The target is an ABM domain-containing protein from the Asgard group.

Target sequence: MDSCKKDNSFVVMLKWDTMEEAHDKIKQKCILIQNVGNLLEKYQFGKTIVSYYRTGKLLLTEVDHIESILSKLFS

Starting nanobody, numbered sequentially: QVKLEESGGGLVQAGGSLRLSCAASERSVSRYAMAWFRQAPGAEREFVAVISWNGDSTYYADSVKGRFTISRDNAKVTVYLQMNNLKREDTAVYFCAVPKGLSGSLDPGSYAYWGQGTQVTVSS

The two are predicted to dock like this:
Amino acid sequence: MDSCKKDNSFVVMLKWDTMEEAHDKIKQKCILIQNVGNLLEKYQFGKTIVSYYRTGKLLLTEVDHIESILSKLFS
Amino acid sequence: QVKLEESGGGLVQAGGSLRLSCAASERSVSRYAMAWFRQAPGAEREFVAVISWNGDSTYYADSVKGRFTISRDNAKVTVYLQMNNLKREDTAVYFCAVPKGLSGSLDPGSYAYWGQGTQVTVSS
């Protein structure tokens, strides 16, 4: 029987008053692997991809445990 | 002014190992990502590996993944590159670098400070 984790994607909506602090923490802790104009930045954090949108949306993909990842990113 | 000094290069047979070190002159570098790039004769400088300021995130070029390991010691403000199972195509001058901004990246243009480089030559 094949068993693997699928579609471990999470969307986080940042409030505008915390966006700058959150962005700085992502920059510091992650590796910038792609920058699509001034609309989207993609970062590597371990096996997780963190996509930062200028709208304040974060898309996290390949996430094993969302609470653990958020704690590591934002602590 | 940040100064970066690489060491640990040399001549090694294919299949062998080397460990590169890069020490930074300023403690403030411990707050930044650090990266390794390399440049073979007649080629453009290419990305090898990068590590975030606290070591939690790393990223490797596909050509070295599984063979090279980047690590750092912030007490010594030093980044390391452990190179195992070396191949002839790994022959290059290896440079460490510190980015202009907070994030490490794959683009050499994102880096403000560079070491002088250390030669790695893989024979046979």

All structures and binding outcomes here are computed predictions, and none has been tested experimentally.

## Variant 1: N54D

Is N54D likely to strengthen binding?

Result: Yes, a gain is predicted. Asn54, in the binder's CDR2, has no steady contact, whereas Asp54 forms a salt bridge with target Lys29. The binder's Asp56 now pairs with that lysine too. Added negative charge plausibly suits this positive spot, and the variant becomes the baseline.

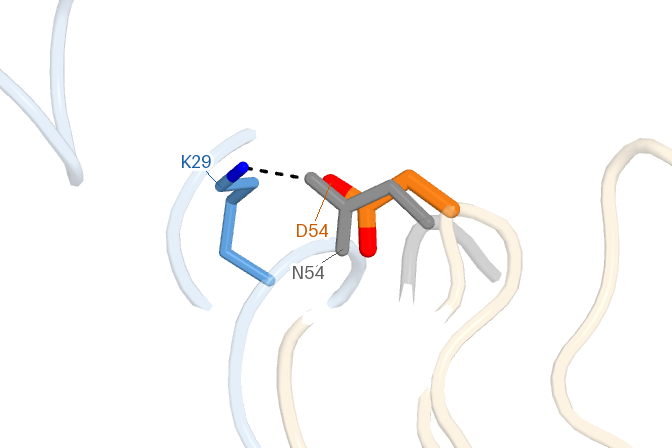
N54D beside target Lys29, with the old side chain gray, the new one orange and target residues blue. Each close-up shows one of several predicted models, with close polar atoms joined by dashes; the text follows the consensus of the predictions, so the two can differ.

## Variant 2: S57T + L102Y + G104D + S105T

Quick sanity check on these mutations: gain, loss, or wash?

Result: A large predicted loss. In the baseline, CDR2's Ser57 hydrogen-bonds to the backbone of target Lys29. In CDR3, Leu102 rests on the target helix, while Gly104 and Ser105 meet target Leu32. The variant has no reliable pose, so no single mutation can be blamed.

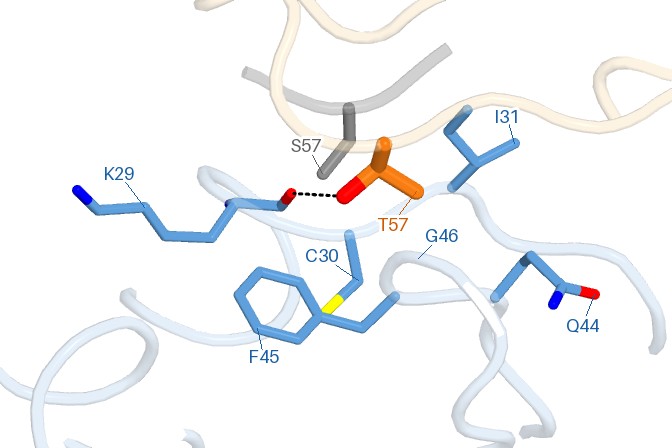
S57T with target Lys29, Ile31 and Gln44 to Gly46.

## Variant 3: G104I

What does G104I do to binding?

Result: Predicted binding becomes much weaker. Gly104 makes a backbone-to-backbone hydrogen bond with Leu32 on a target strand. Ile104 instead leans on target Gln28 and Lys29, and the binder shifts, gaining some contacts but pulling Val50 and Ser57 off target Ile31. The close backbone approach probably leaves little room for a side chain.

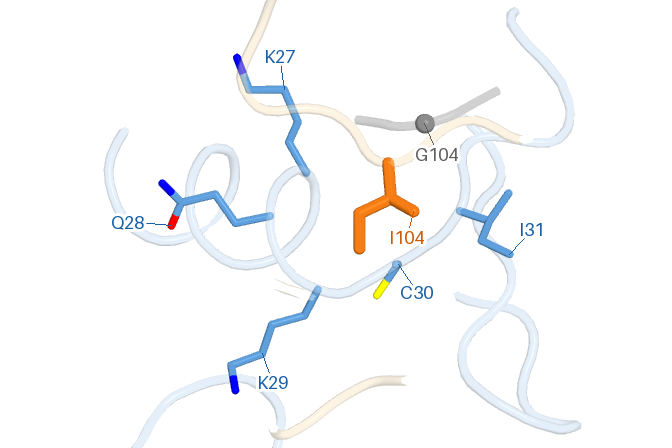
G104I with target Lys27 to Ile31.

## Variant 4: W53S + D54S + K100E + S103N

Is this combination likely to strengthen binding?

Result: No, it probably weakens it greatly. Both new serines hydrogen-bond to the backbone of target Gln28, but Trp53's packing on that residue and Asp54's salt bridge disappear. Asn103 lacks Ser103's hydrogen bond to the backbone of target Lys27, and binder position 100 has no steady contact either way. The new bonds apparently cannot cover the combined losses.

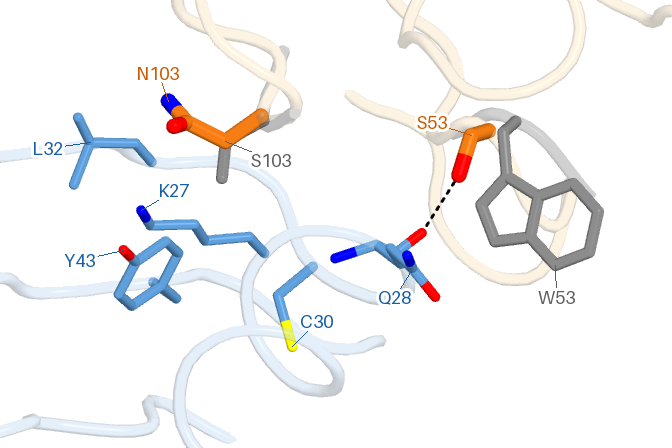
S103N and W53S with target Lys27, Gln28, Leu32 and Tyr43.

## Variant 5: S103I

Is S103I a gain, a loss, or a wash?

Result: A large predicted loss, with no dependable pose. Ser103 sits against target Lys27 and hydrogen-bonds to its backbone. Isoleucine is bulkier and has no hydroxyl, and either difference could matter.

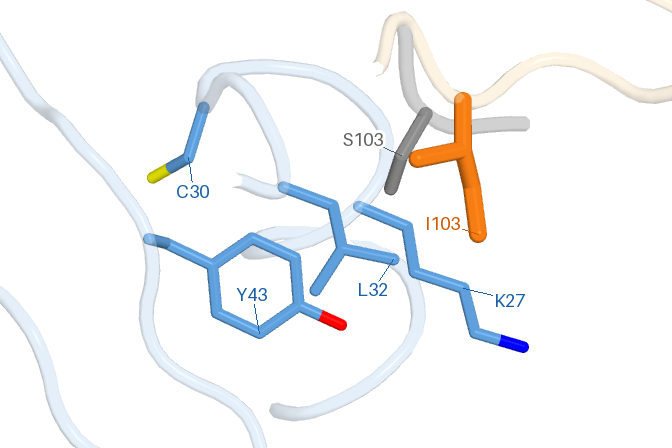
S103I with target Lys27, Cys30, Leu32 and Tyr43.

## Variant 6: I51V + S57Q + G104R + S105F

How do these mutations affect binding?

Result: Predicted binding becomes much weaker. Binder Ile51 only grazes target Ile31, but the other mutations put large side chains at small contact residues. Without a credible pose the cause is uncertain, though replacing Gly104 was already costly on its own.

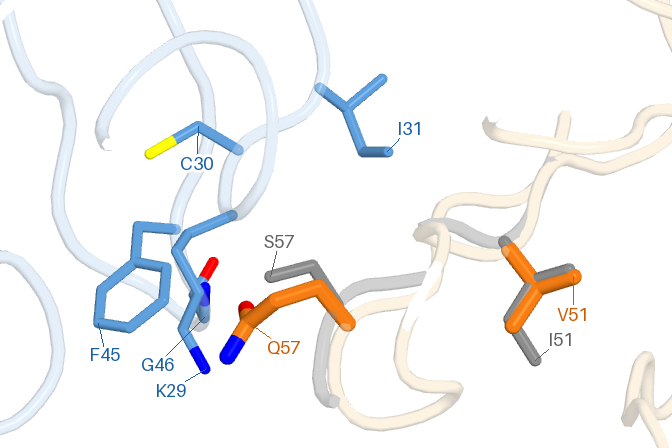
S57Q and I51V laid onto the baseline pose, with target Lys29, Ile31 and Phe45.

## Variant 7: D56G

Is D56G likely to strengthen binding?

Result: No, it is probably neutral, and the baseline stays. Gly56 makes no steady contact, and both Asp56 and Asp54 lose their salt bridges to target Lys29. The contacts do not explain why this costs so little, which cautions against crediting the earlier gain to salt bridges alone.

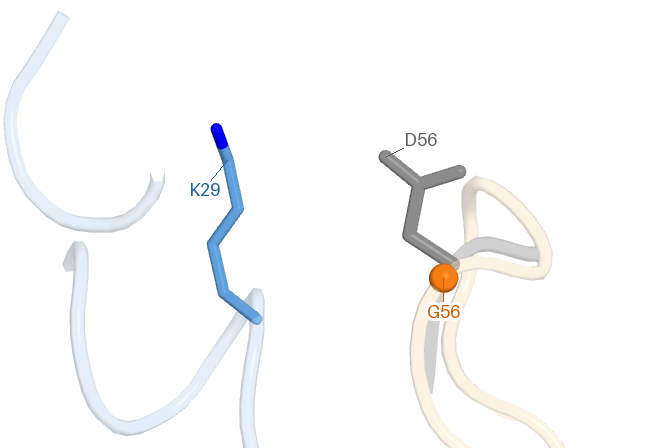
D56G beside target Lys29.

## Variant 8: L102R

Quick check on L102R: gain, loss, or wash?

Result: A predicted loss. Leu102 covers Asp24, Lys27 and Gln28 on the target helix, while Arg102 keeps only Lys27 and forms no salt bridge with Asp24. The binder also loses Asp56's salt bridge and Ser105's contact with target Leu32. A compact hydrophobic side chain seems to fit better than a long, charged one.

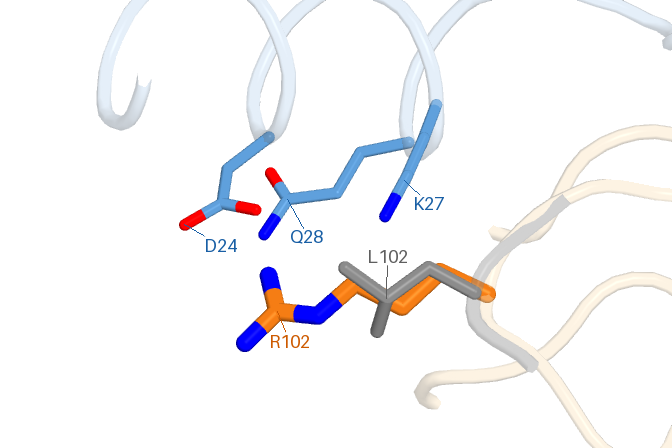
L102R with target Asp24, Lys27 and Gln28.

## Variant 9: W53F

What consequence does W53F have for binding?

Result: Predicted binding becomes stronger, and this is the new baseline. Phe53 packs against target Gln28 just as Trp53 does. The smaller ring may sit more comfortably, but the contacts reveal no clear reason.

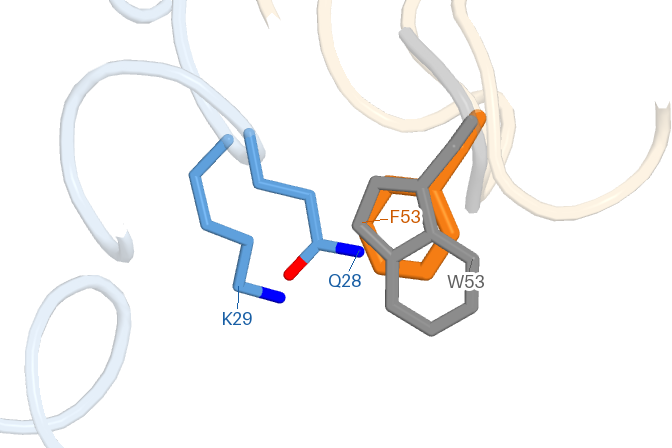
W53F with target Gln28 and Lys29.

## Variant 10: I51F + S57Y + S103N + S105R

Is this set likely to strengthen binding?

Result: No, it probably weakens it severely, and no convincing pose emerges. Every side chain grows, including those at binder positions 57 and 103, where serines bond to the target backbone. Crowding is plausible, but the individual effects cannot be separated.

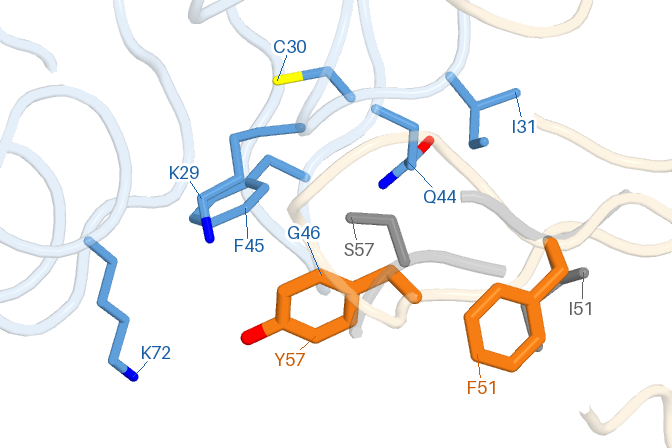
S57Y and I51F laid onto the baseline pose, with target Lys29, Ile31, Gln44 and Phe45.

## Variant 11: Y59M

Does Y59M come out as a gain, a loss, or a wash?

Result: A predicted wash, so the baseline keeps tyrosine. Met59 in CDR2 covers the same target strand residues as Tyr59: Ile31, Ile33 and Gln44. The backbone of binder Arg31 also gains a hydrogen bond to target Gln28. This largely hydrophobic patch apparently does not require a ring.

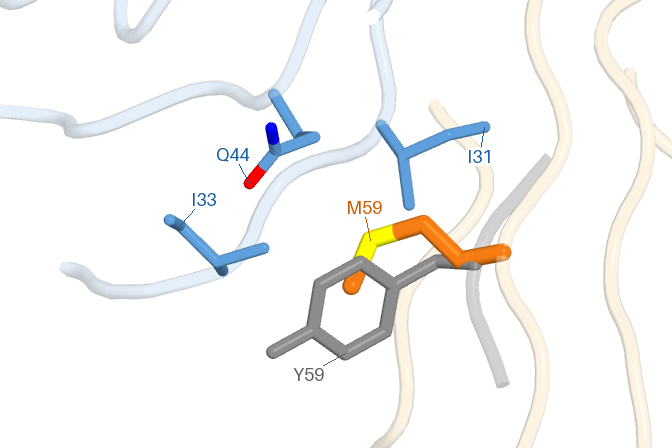
Y59M with target Ile31, Ile33 and Gln44.

## Variant 12: F53S + D54S + D56G + S105R

What do these mutations do to binding?

Result: Predicted binding becomes much weaker. Ser53 trades ring packing on target Gln28 for a hydrogen bond to its backbone, and Ser54 gives up the salt bridge to target Lys29. Gly56 loses only a faint contact, and Arg105 still meets target Leu32. As in variant 4, serines at 53 and 54 accompany a loss, though neither is tested alone.

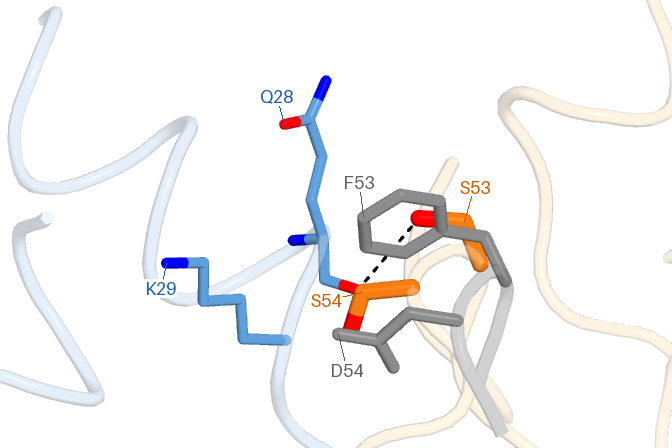
F53S and D54S with target Gln28 and Lys29.

## Variant 13: S52N + S57N + Y59M + S105T

Is this combination likely to strengthen binding?

Result: Yes, a gain is predicted, and all four mutations join the baseline. Ser52 only brushes the target, but Asn52 packs on target Lys29 and hydrogen-bonds to its backbone. Asn57 keeps serine's bond to that backbone, adds bonds to the backbones of target Gln44 and Gly46, and packs on Phe45 instead of Ile31.

Met59 and Thr105 preserve their predecessors' contacts, while binder Phe53 and Asp56 gain packing on target Lys29 and Phe45, respectively. The richer hydrogen bonding is a plausible explanation, although neither asparagine is tested alone.

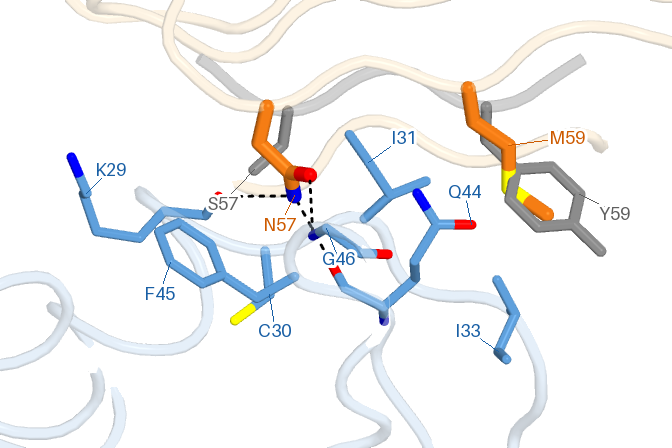
S57N and Y59M with target Lys29, Ile31, Ile33 and Gln44 to Gly46.

## Variant 14: R31L + V50Y + F53N + N57K

Quick check on this set: gain, loss, or wash?

Result: A large predicted loss, without a trustworthy pose. Binder Arg31, in CDR1, bonds to target Gln28 through its backbone, which leucine could also do. The other mutations enlarge Val50 against target Ile31, remove Phe53's ring and swap Asn57's amide for a positive charge near target Lys29. Any of them could contribute.

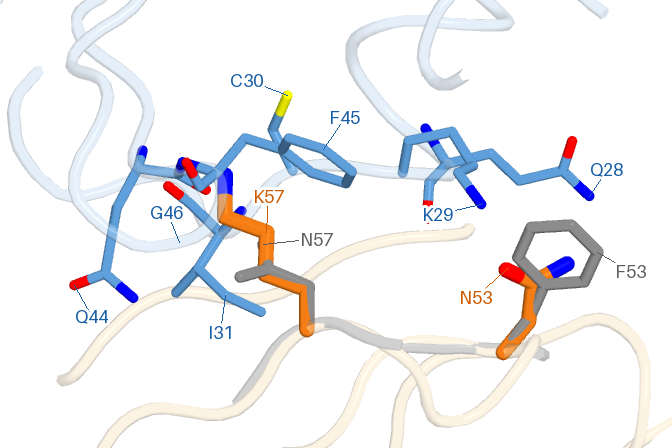
N57K and F53N laid onto the baseline pose, with target Gln28, Lys29 and Gln44 to Gly46.

## Variant 15: S103L

How does S103L affect binding?

Result: Predicted binding becomes much weaker. Leu103 touches target Lys27, Leu32 and Tyr43 but loses serine's hydrogen bond to the Lys27 backbone. Neighboring Leu102 slips off target Asp24 and Lys27, and binder Arg31 loses its bond to target Gln28. Together with the isoleucine and asparagine variants, this suggests the site prefers a small hydroxyl-bearing residue.

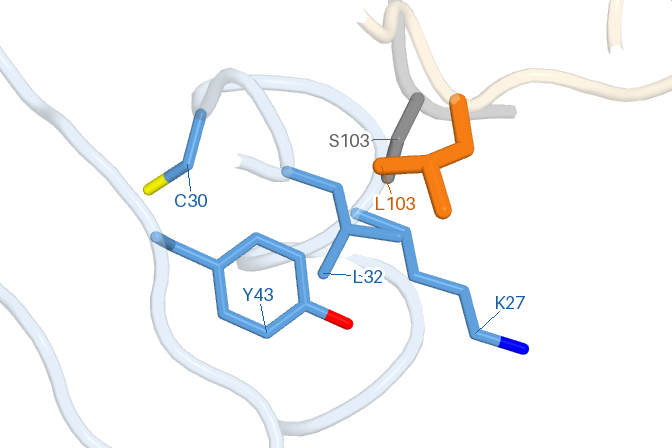
S103L with target Lys27, Cys30, Leu32 and Tyr43.

## Variant 16: N52H

Is N52H likely to strengthen binding?

Result: No, it probably weakens it sharply, and the pose becomes unreliable. Asn52 packs on target Lys29 and bonds to its backbone. Histidine can also donate a hydrogen bond, but its ring may not fit where serine and asparagine do.

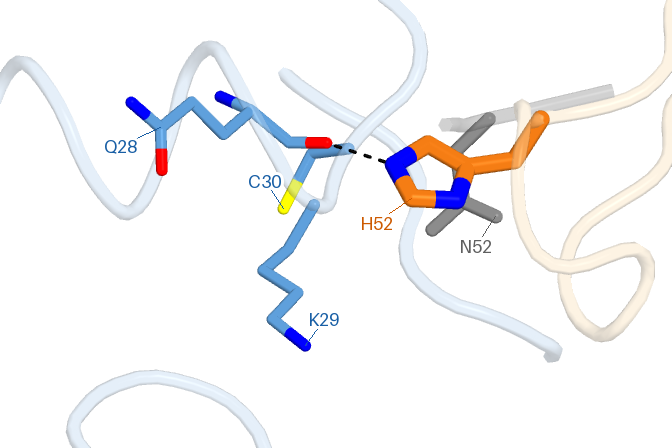
N52H with target Gln28, Lys29 and Cys30.

## What the predictions favor

The best design is variant 13, carrying S52N + W53F + N54D + S57N + Y59M + S105T. Its interface is modelled with confidence, and its predicted binding is far better than the starting nanobody's.

Final sequence: QVKLEESGGGLVQAGGSLRLSCAASERSVSRYAMAWFRQAPGAEREFVAVINFDGDNTMYADSVKGRFTISRDNAKVTVYLQMNNLKREDTAVYFCAVPKGLSGTLDPGSYAYWGQGTQVTVSS

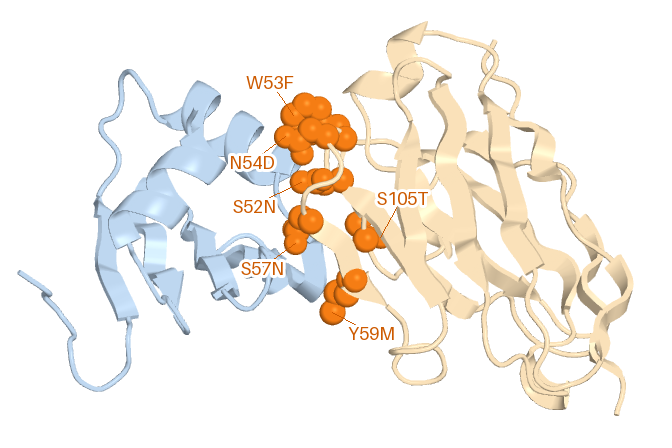
The final complex, with the target pale blue, the binder pale orange and side chains that differ from the start as orange spheres.

The predictions favor small residues that reach the target's exposed backbone. In CDR3, that means Ser103 at target Lys27 and Gly104 at target Leu32. In CDR2, the best design uses Asn52 and Asn57 at target Lys29, with Asn57 also reaching Gln44 and Gly46. Aspartate is favored over asparagine at binder position 54, near target Lys29, while Asp56 appears dispensable where tested.

Packing around these bonds comes from Leu102 and Phe53 on the target helix, Val50 on target Ile31, and methionine or tyrosine at 59 over target Ile31, Ile33 and Gln44. The predictions argue against bulk at binder positions 103 and 104, histidine at 52 and arginine at 102. Large side chains at 57 and serines at 53 and 54 also look risky, though that evidence comes only from combined mutations.